User: How does this nanobody sit on its target, a thiol:disulfide interchange protein-like protein from Afipia?

Starting design: EVQLVESGGGLVQAGGSLRLSCAASGFTVSDYIMYWYRQAPGKEREWVAAIYVLGFTTYADSVKGRFTISRDNSKNTVYLQMNSLKPEDTAVYYCNVDLLEADGSIDEYWGQGTQVTVSS

Target: MLRLGFARAAVIARGVKIGPISSIEGYGAALRTSSTISRFALVEIGADWCEFCQIITERILPNPEVAELLAQMALIRIDVTSMSESNKKLLTSLAVDGPPTVFVSDTHTGREYPKTRSVGSFDAESLITRLQHFAR

This is the structural model for those sequences.
Amino acid sequence: MLRLGFARAAVIARGVKIGPISSIEGYGAALRTSSTISRFALVEIGADWCEFCQIITERILPNPEVAELLAQMALIRIDVTSMSESNKKLLTSLAVDGPPTVFVSDTHTGREYPKTRSVGSFDAESLITRLQHFAR
Amino acid sequence: EVQLVESGGGLVQAGGSLRLSCAASGFTVSDYIMYWYRQAPGKEREWVAAIYVLGFTTYADSVKGRFTISRDNSKNTVYLQMNSLKPEDTAVYYCNVDLLEADGSIDEYWGQGTQVTVSS
Repeated sequence: MLRLGFARAAVIARGVKIGPISSIEGYGAALRTSSTISRFALVEIGADWCEFCQIITERILPNPEVAELLAQMALIRIDVTSMSESNKKLLTSLAVDGPPTVFVSDTHTGREYPKTRSVGSFDAESLITRLQHFAR
Repeated sequence: EVQLVESGGGLVQAGGSLRLSCAASGFTVSDYIMYWYRQAPGKEREWVAAIYVLGFTTYADSVKGRFTISRDNSKNTVYLQMNSLKPEDTAVYYCNVDLLEADGSIDEYWGQGTQVTVSS
């Protein structure tokens, strides 16, 4: 029962991060792992050389309201710092214009939910508004 | 039909410069991530530079600070400006784009390449 509840939420169900991912195969595995946790995953594409990507990691995702919403979702982190062949194929398969990119994916089908993609800079408030549709 | 045609290669002394061009047809270069690769004799093809849709650029460590990728969207052309050339930059240089097809497959498009030879 206890879903296990709140003690287990304190056991880090919250903010379950999968990654860094750098290949199509790794992304598929991340979706499958995520599907045992939630129907929804926030997918984040970032790179170490991407300045706003640090702001996402250090300020936006840790925002308390964002973190609470993400506790009900998986977080899949894709790292494209290096331009390997596997990253190139992954960027193409997800139609990524560049880091930073975030969107919400269905963990069972791998499909992106409409109107959830952000490319470039955004703030915590816009992310909260977007994610509220996926928290229940 | 997607085509990529590289030009601008040649023989150059170490320390010199060259500018490569990649004229694209069949798609719009500003809609996709565009890549430069190179292949030296006896070596595997290696990534050199990329320009993302939003316009920012990334480079292999071996060329950072010496090479610049750019594009001219009115000419549907991608460039690689190569400065401070070294003999180890000698290679055939290729322009590349990968396109996601309607059936979910990824089609790779490569130009025929342009030879760059850097003499010491």

Advisor: The complexes are modeled, and every binding outcome is a prediction drawn from them, not a measurement. Numbering runs sequentially along each chain, without an antibody scheme.

Binder I33 and Y35 in CDR1, framework Y37 and CDR3 meet a target helix carrying E85, K88, K89, L91, T92 and S93. CDR2 lies against target loops at W49, D97 to P99 and V119, while framework W47 touches target M83.

User: What does the swap N96E do in the binder?

Advisor: This candidate scores level with the parent sequence, the best design so far, which stays unchanged. In CDR3, a hydrogen bond to target K88 becomes a salt bridge, with no evident benefit.

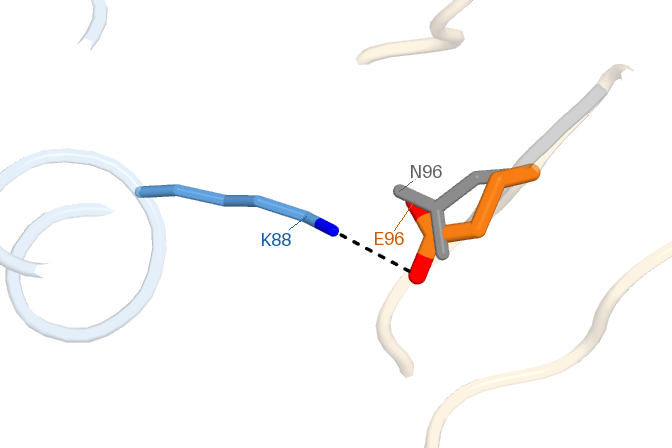
N96E beside target K88, with the old side chain gray, the new one orange and the target blue. Throughout, dashed lines are the polar contacts of just the one model drawn; the text follows the consensus of the predictions, so the two can differ.

User: What about F56R, D98S and L100S together?

Advisor: Predicted affinity decreases sharply. The swaps remove side chains that touch target W49 and S93 and form salt bridges with K88 and K89. No reliable binding arrangement emerges, and the blame cannot be divided.

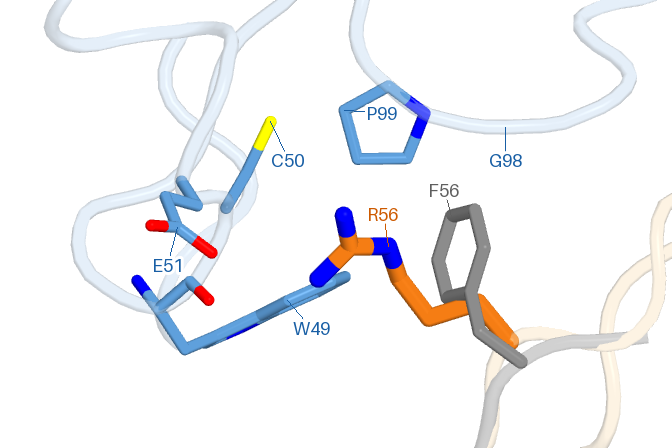
F56R overlaid on the parent pose, near target W49, G98 and P99.

User: And Y35L?

Advisor: It scores far below the parent sequence. The CDR1 tyrosine rests against target M83 and K88, and with leucine the binder's placement is uncertain. That space may need a broad, flat ring.

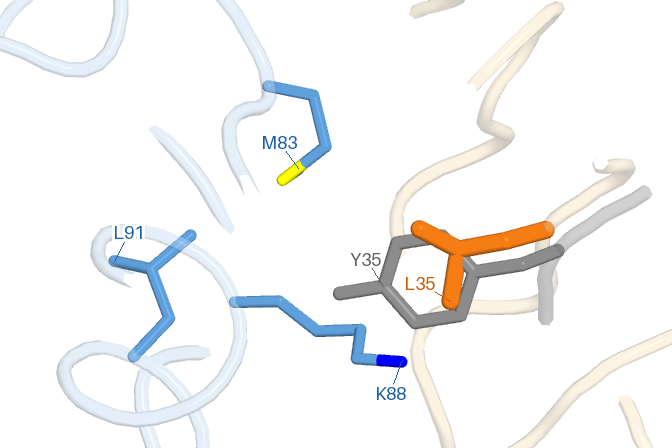
Y35L with target M83, K88 and L91.

User: How does Y35F fare?

Advisor: Predicted affinity increases, and F35 is carried forward. Phenylalanine keeps the packing against target M83 and K88, while binder L54 gains contact with target G98. The ring appears to matter more than its hydroxyl.

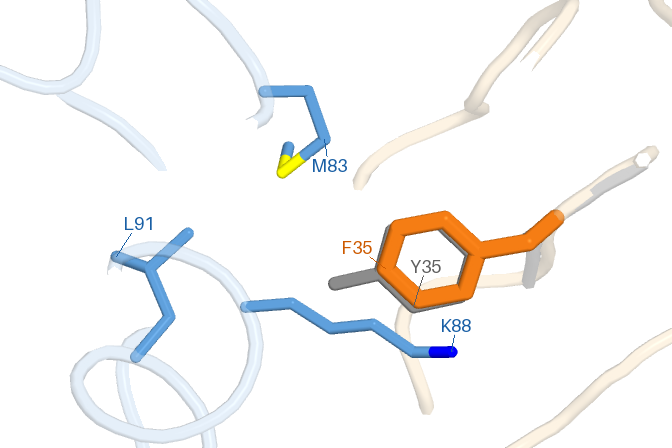
Y35F beside target M83, K88 and L91.

User: What happens with I33R and F56V?

Advisor: The pair scores far below the parent sequence. Arginine brings charge to a hydrophobic contact with target L91, and valine removes the ring beside target W49. Either could hurt, but the modeled complex is too uncertain to tell.

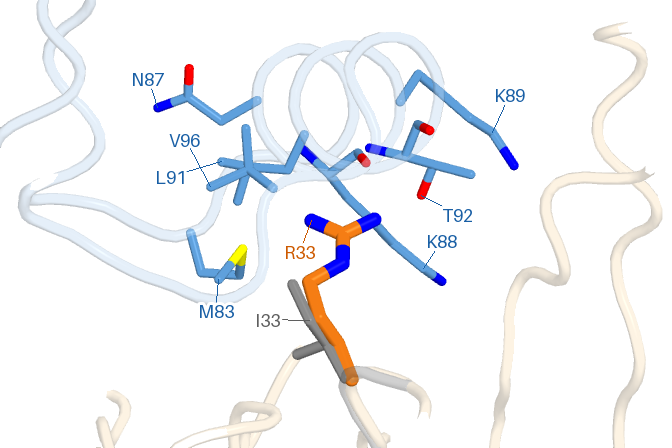
I33R superimposed on the parent pose, near target K88, L91 and T92.

User: And D98S alone?

Advisor: Predicted affinity decreases. This CDR3 serine touches target T92 but gives up aspartate's packing on K88 and salt bridges to K88 and K89. Binder L54 also loses its backbone hydrogen bond to target D97. Serine seems to offer too little in exchange.

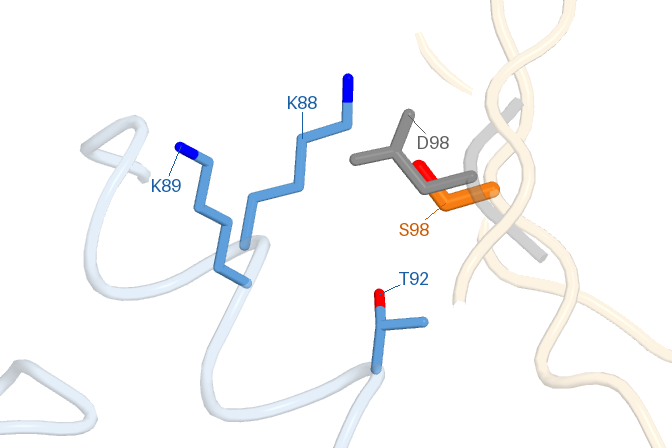
D98S with target K88, K89 and T92.

User: What about F35Y, A50I and Y52S?

Advisor: This candidate falls far below the parent sequence, with no dependable placement. Binder Y52 in CDR2 normally nestles among target W49, M83, L91, G98 and P99. Serine may leave a gap there, though the restored hydroxyl at 35 and added bulk at 50 are not separated from it.

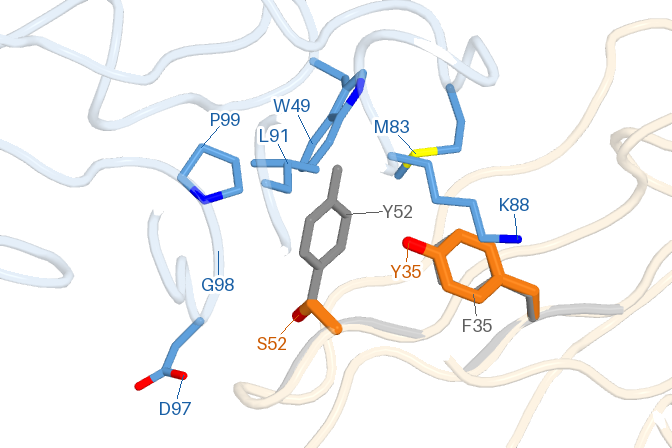
Y52S and F35Y overlaid on the parent pose, near target W49, M83 and L91.

User: What does V53T do?

Advisor: Predicted affinity holds about steady, and V53 stays. Valine packs against target D97 and pairs with its backbone; threonine hydrogen-bonds to both its backbone and side chain. Lost packing elsewhere, including binder F56 on target W49, may offset that.

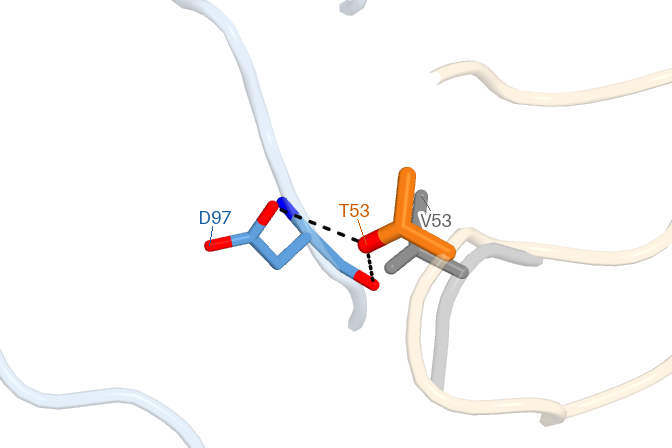
V53T beside target D97.

User: And Y52N?

Advisor: It scores far below the parent sequence, and the binder cannot be placed with confidence. A small polar amide probably cannot replace the ring's broad contact with target W49, M83, L91, G98 and P99.

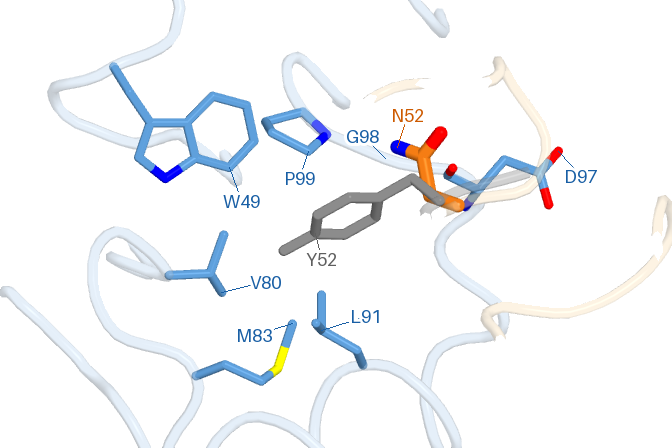
Y52N laid onto the parent pose, among target W49, M83, L91 and P99.

User: How about D98L?

Advisor: This candidate scores above the parent sequence and replaces it. Leucine gives up aspartate's salt bridges but packs against target K88 and T92, while binder E108 switches its salt bridge from target K89 to K88. Lysine has a long hydrocarbon stem, so nonpolar bulk may repay the lost charge where little serine cannot.

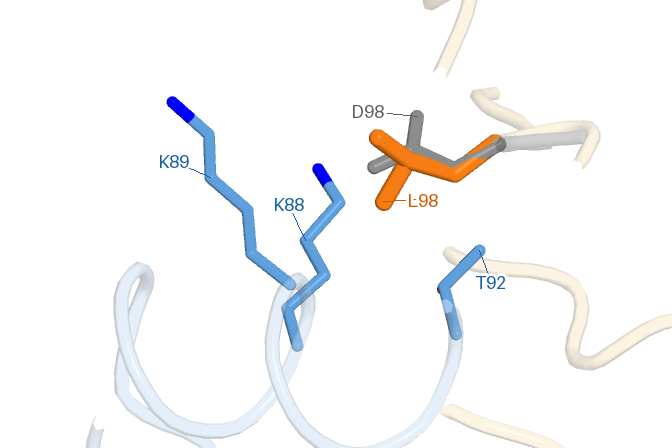
D98L with target K88, K89 and T92.

User: What comes of I106E with E108S?

Advisor: A large decrease in predicted affinity, with no trustworthy pose. CDR3 loses both the isoleucine lying against target T92 and S93 and the glutamate paired with target K88. Either loss could be responsible.

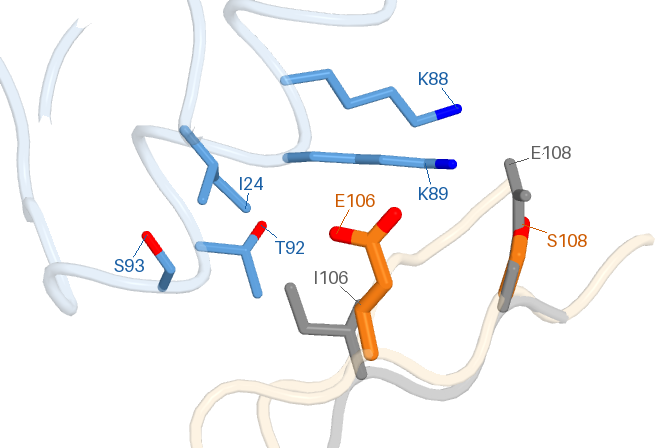
I106E and E108S overlaid on the parent pose, near target K88, K89, T92 and S93.

User: And I33P, Y52I and N96S?

Advisor: Together they score far below the parent sequence, leaving the binding geometry unresolved. They replace the isoleucine on target L91, the ring among the target loops and the amide bonded to target K88. Proline might also distort CDR1.

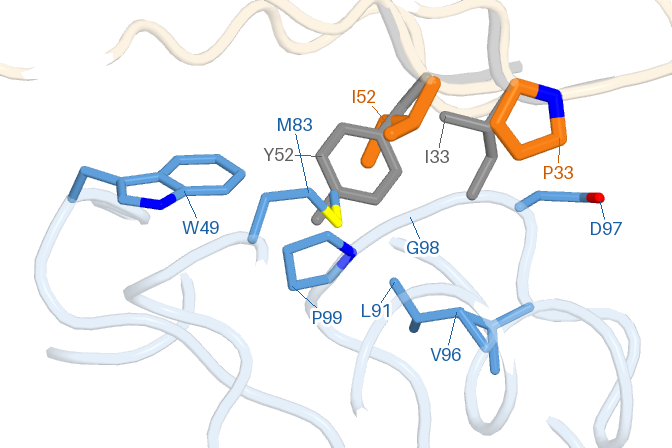
Y52I and I33P superimposed on the parent pose, near target W49, M83 and L91.

User: What does L99W do?

Advisor: Predicted affinity decreases steeply. Either side chain at this CDR3 position only grazes target T92, so direct contacts do not explain it. Binder L54 loses its backbone bond to target D97 and binder L98 its packing on target T92, suggesting that tryptophan disturbs the fit indirectly.

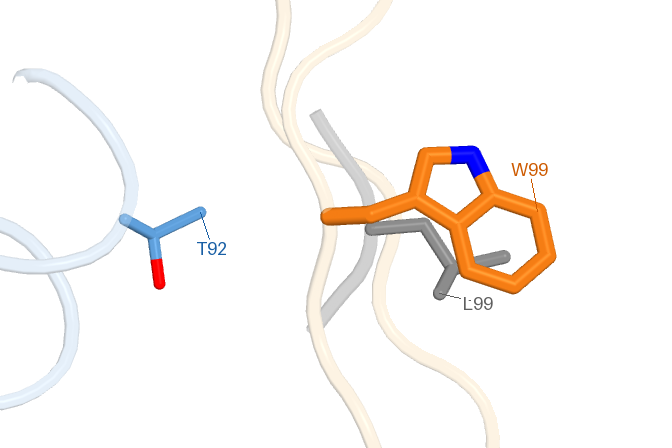
L99W near target T92.

User: And Y52L?

Advisor: It scores far below the parent sequence. Leucine only brushes target W49, M83 and D97 to P99, in a space where tyrosine packs closely. Hydrophobicity alone seems insufficient here.

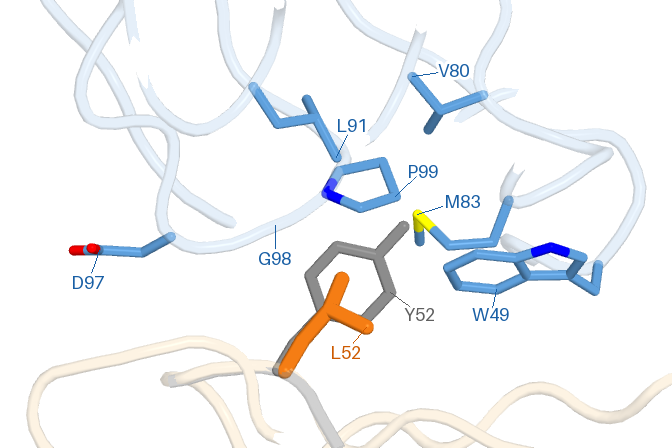
Y52L among target W49, M83 and D97 to P99.

User: What about A50Y with Y52R?

Advisor: Predicted affinity decreases. Binder Y50 packs against target M83, which alanine hardly reaches, and R52 forms a salt bridge with target D97. But the ring at 52 is gone, and binder I33 and W47 lose their contacts with target L91 and M83, respectively. The new interactions apparently do not cover those losses.

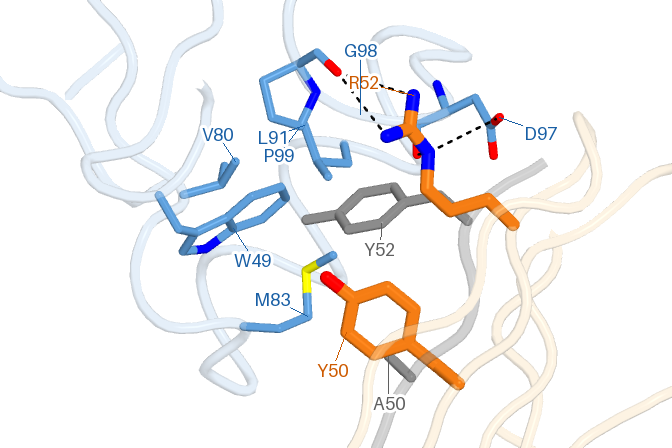
Y52R and A50Y with target W49, M83, L91 and D97.

User: How do F35Y and V53T fare together?

Advisor: They score above the parent sequence, and both are kept. Binder Y35 retains the packing on target M83 and K88, T53 hydrogen-bonds to the side chain of target D97, and binder T58 gains a hydrogen bond to target W49. Neither Y35 nor T53 is favored alone in the earlier comparisons, so their value may depend on each other or on binder L98.

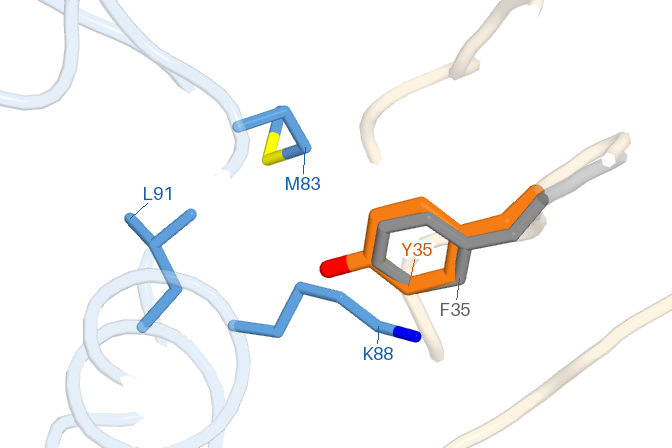
F35Y beside target M83, K88 and L91.

User: And Y52F, T58G and L100K?

Advisor: Predicted affinity increases, making this the parent sequence. Binder F52 keeps tyrosine's contacts and adds target V96. G58 gives up threonine's hydrogen bond and packing with target W49, but binder W47 now reaches that residue, perhaps using the freed space. K100 hydrogen-bonds to the backbone of target S93, which leucine only skims. No swap can take sole credit.

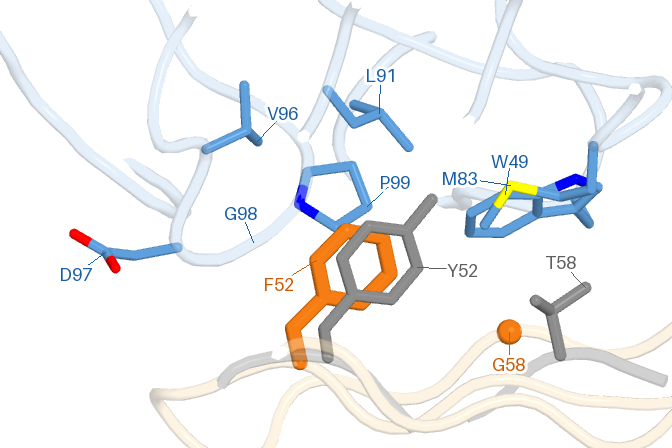
Y52F and T58G with target W49, M83, L91 and V96.

User: What about G58V, K100R and G104N?

Advisor: This candidate scores far below the parent sequence. Binder R100 keeps the bond to target S93, and position 104 makes no lasting contact either way. V58 packs against target W49, while binder W47, F52 and F56 lose target W49, V96 and V119, respectively. Valine may crowd the site, although its effect is not isolated.

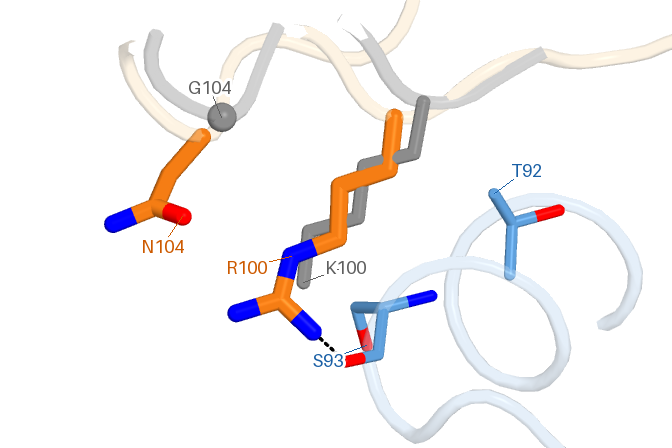
K100R and G104N with target T92 and S93.

User: Which design is best overall?

Advisor: The one carrying Y52F, V53T, T58G, D98L and L100K. It scores far above the start, and its interface is predicted with confidence.

Final design: EVQLVESGGGLVQAGGSLRLSCAASGFTVSDYIMYWYRQAPGKEREWVAAIFTLGFTGYADSVKGRFTISRDNSKNTVYLQMNSLKPEDTAVYYCNVLLKEADGSIDEYWGQGTQVTVSS

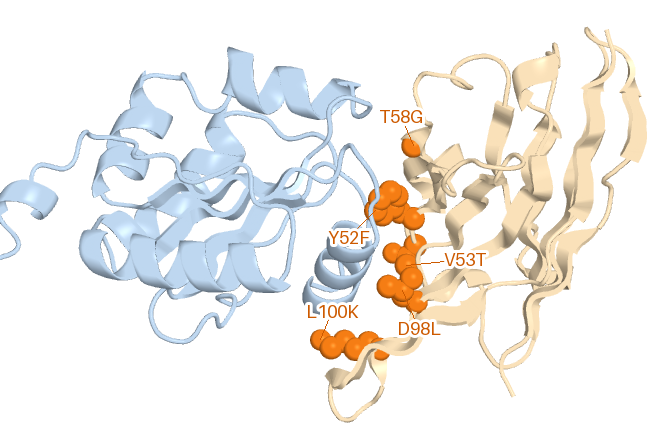
The final complex, with the target pale blue, the binder pale orange and side chains that differ from the start as orange spheres.

User: What does this target want from a binder?

Advisor: The predictions favor aromatic rings, phenylalanine or tyrosine, at binder 52, among target W49, M83, L91 and V96 to P99, and at binder 35, against target M83 and K88. Along the target helix they favor leucine at binder 98 over aspartate or serine, despite the nearby lysines. Hydrophobic binder I33 and I106 add packing there, while Y37, N96 and E108 give target K88 polar partners.

At the target loops, the favored design hydrogen-bonds to D97 through binder T53 and the L54 backbone, and lays binder F56 against target P99 and V119. Binder T53, G58 and K100 are supported only as parts of combinations.

The predictions argue against nonaromatic residues at binder 35 or 52, serine at 98 and tryptophan at 99. Less certainly, since those swaps come in groups, they discourage putting charge at the hydrophobic positions 33, 56 and 106.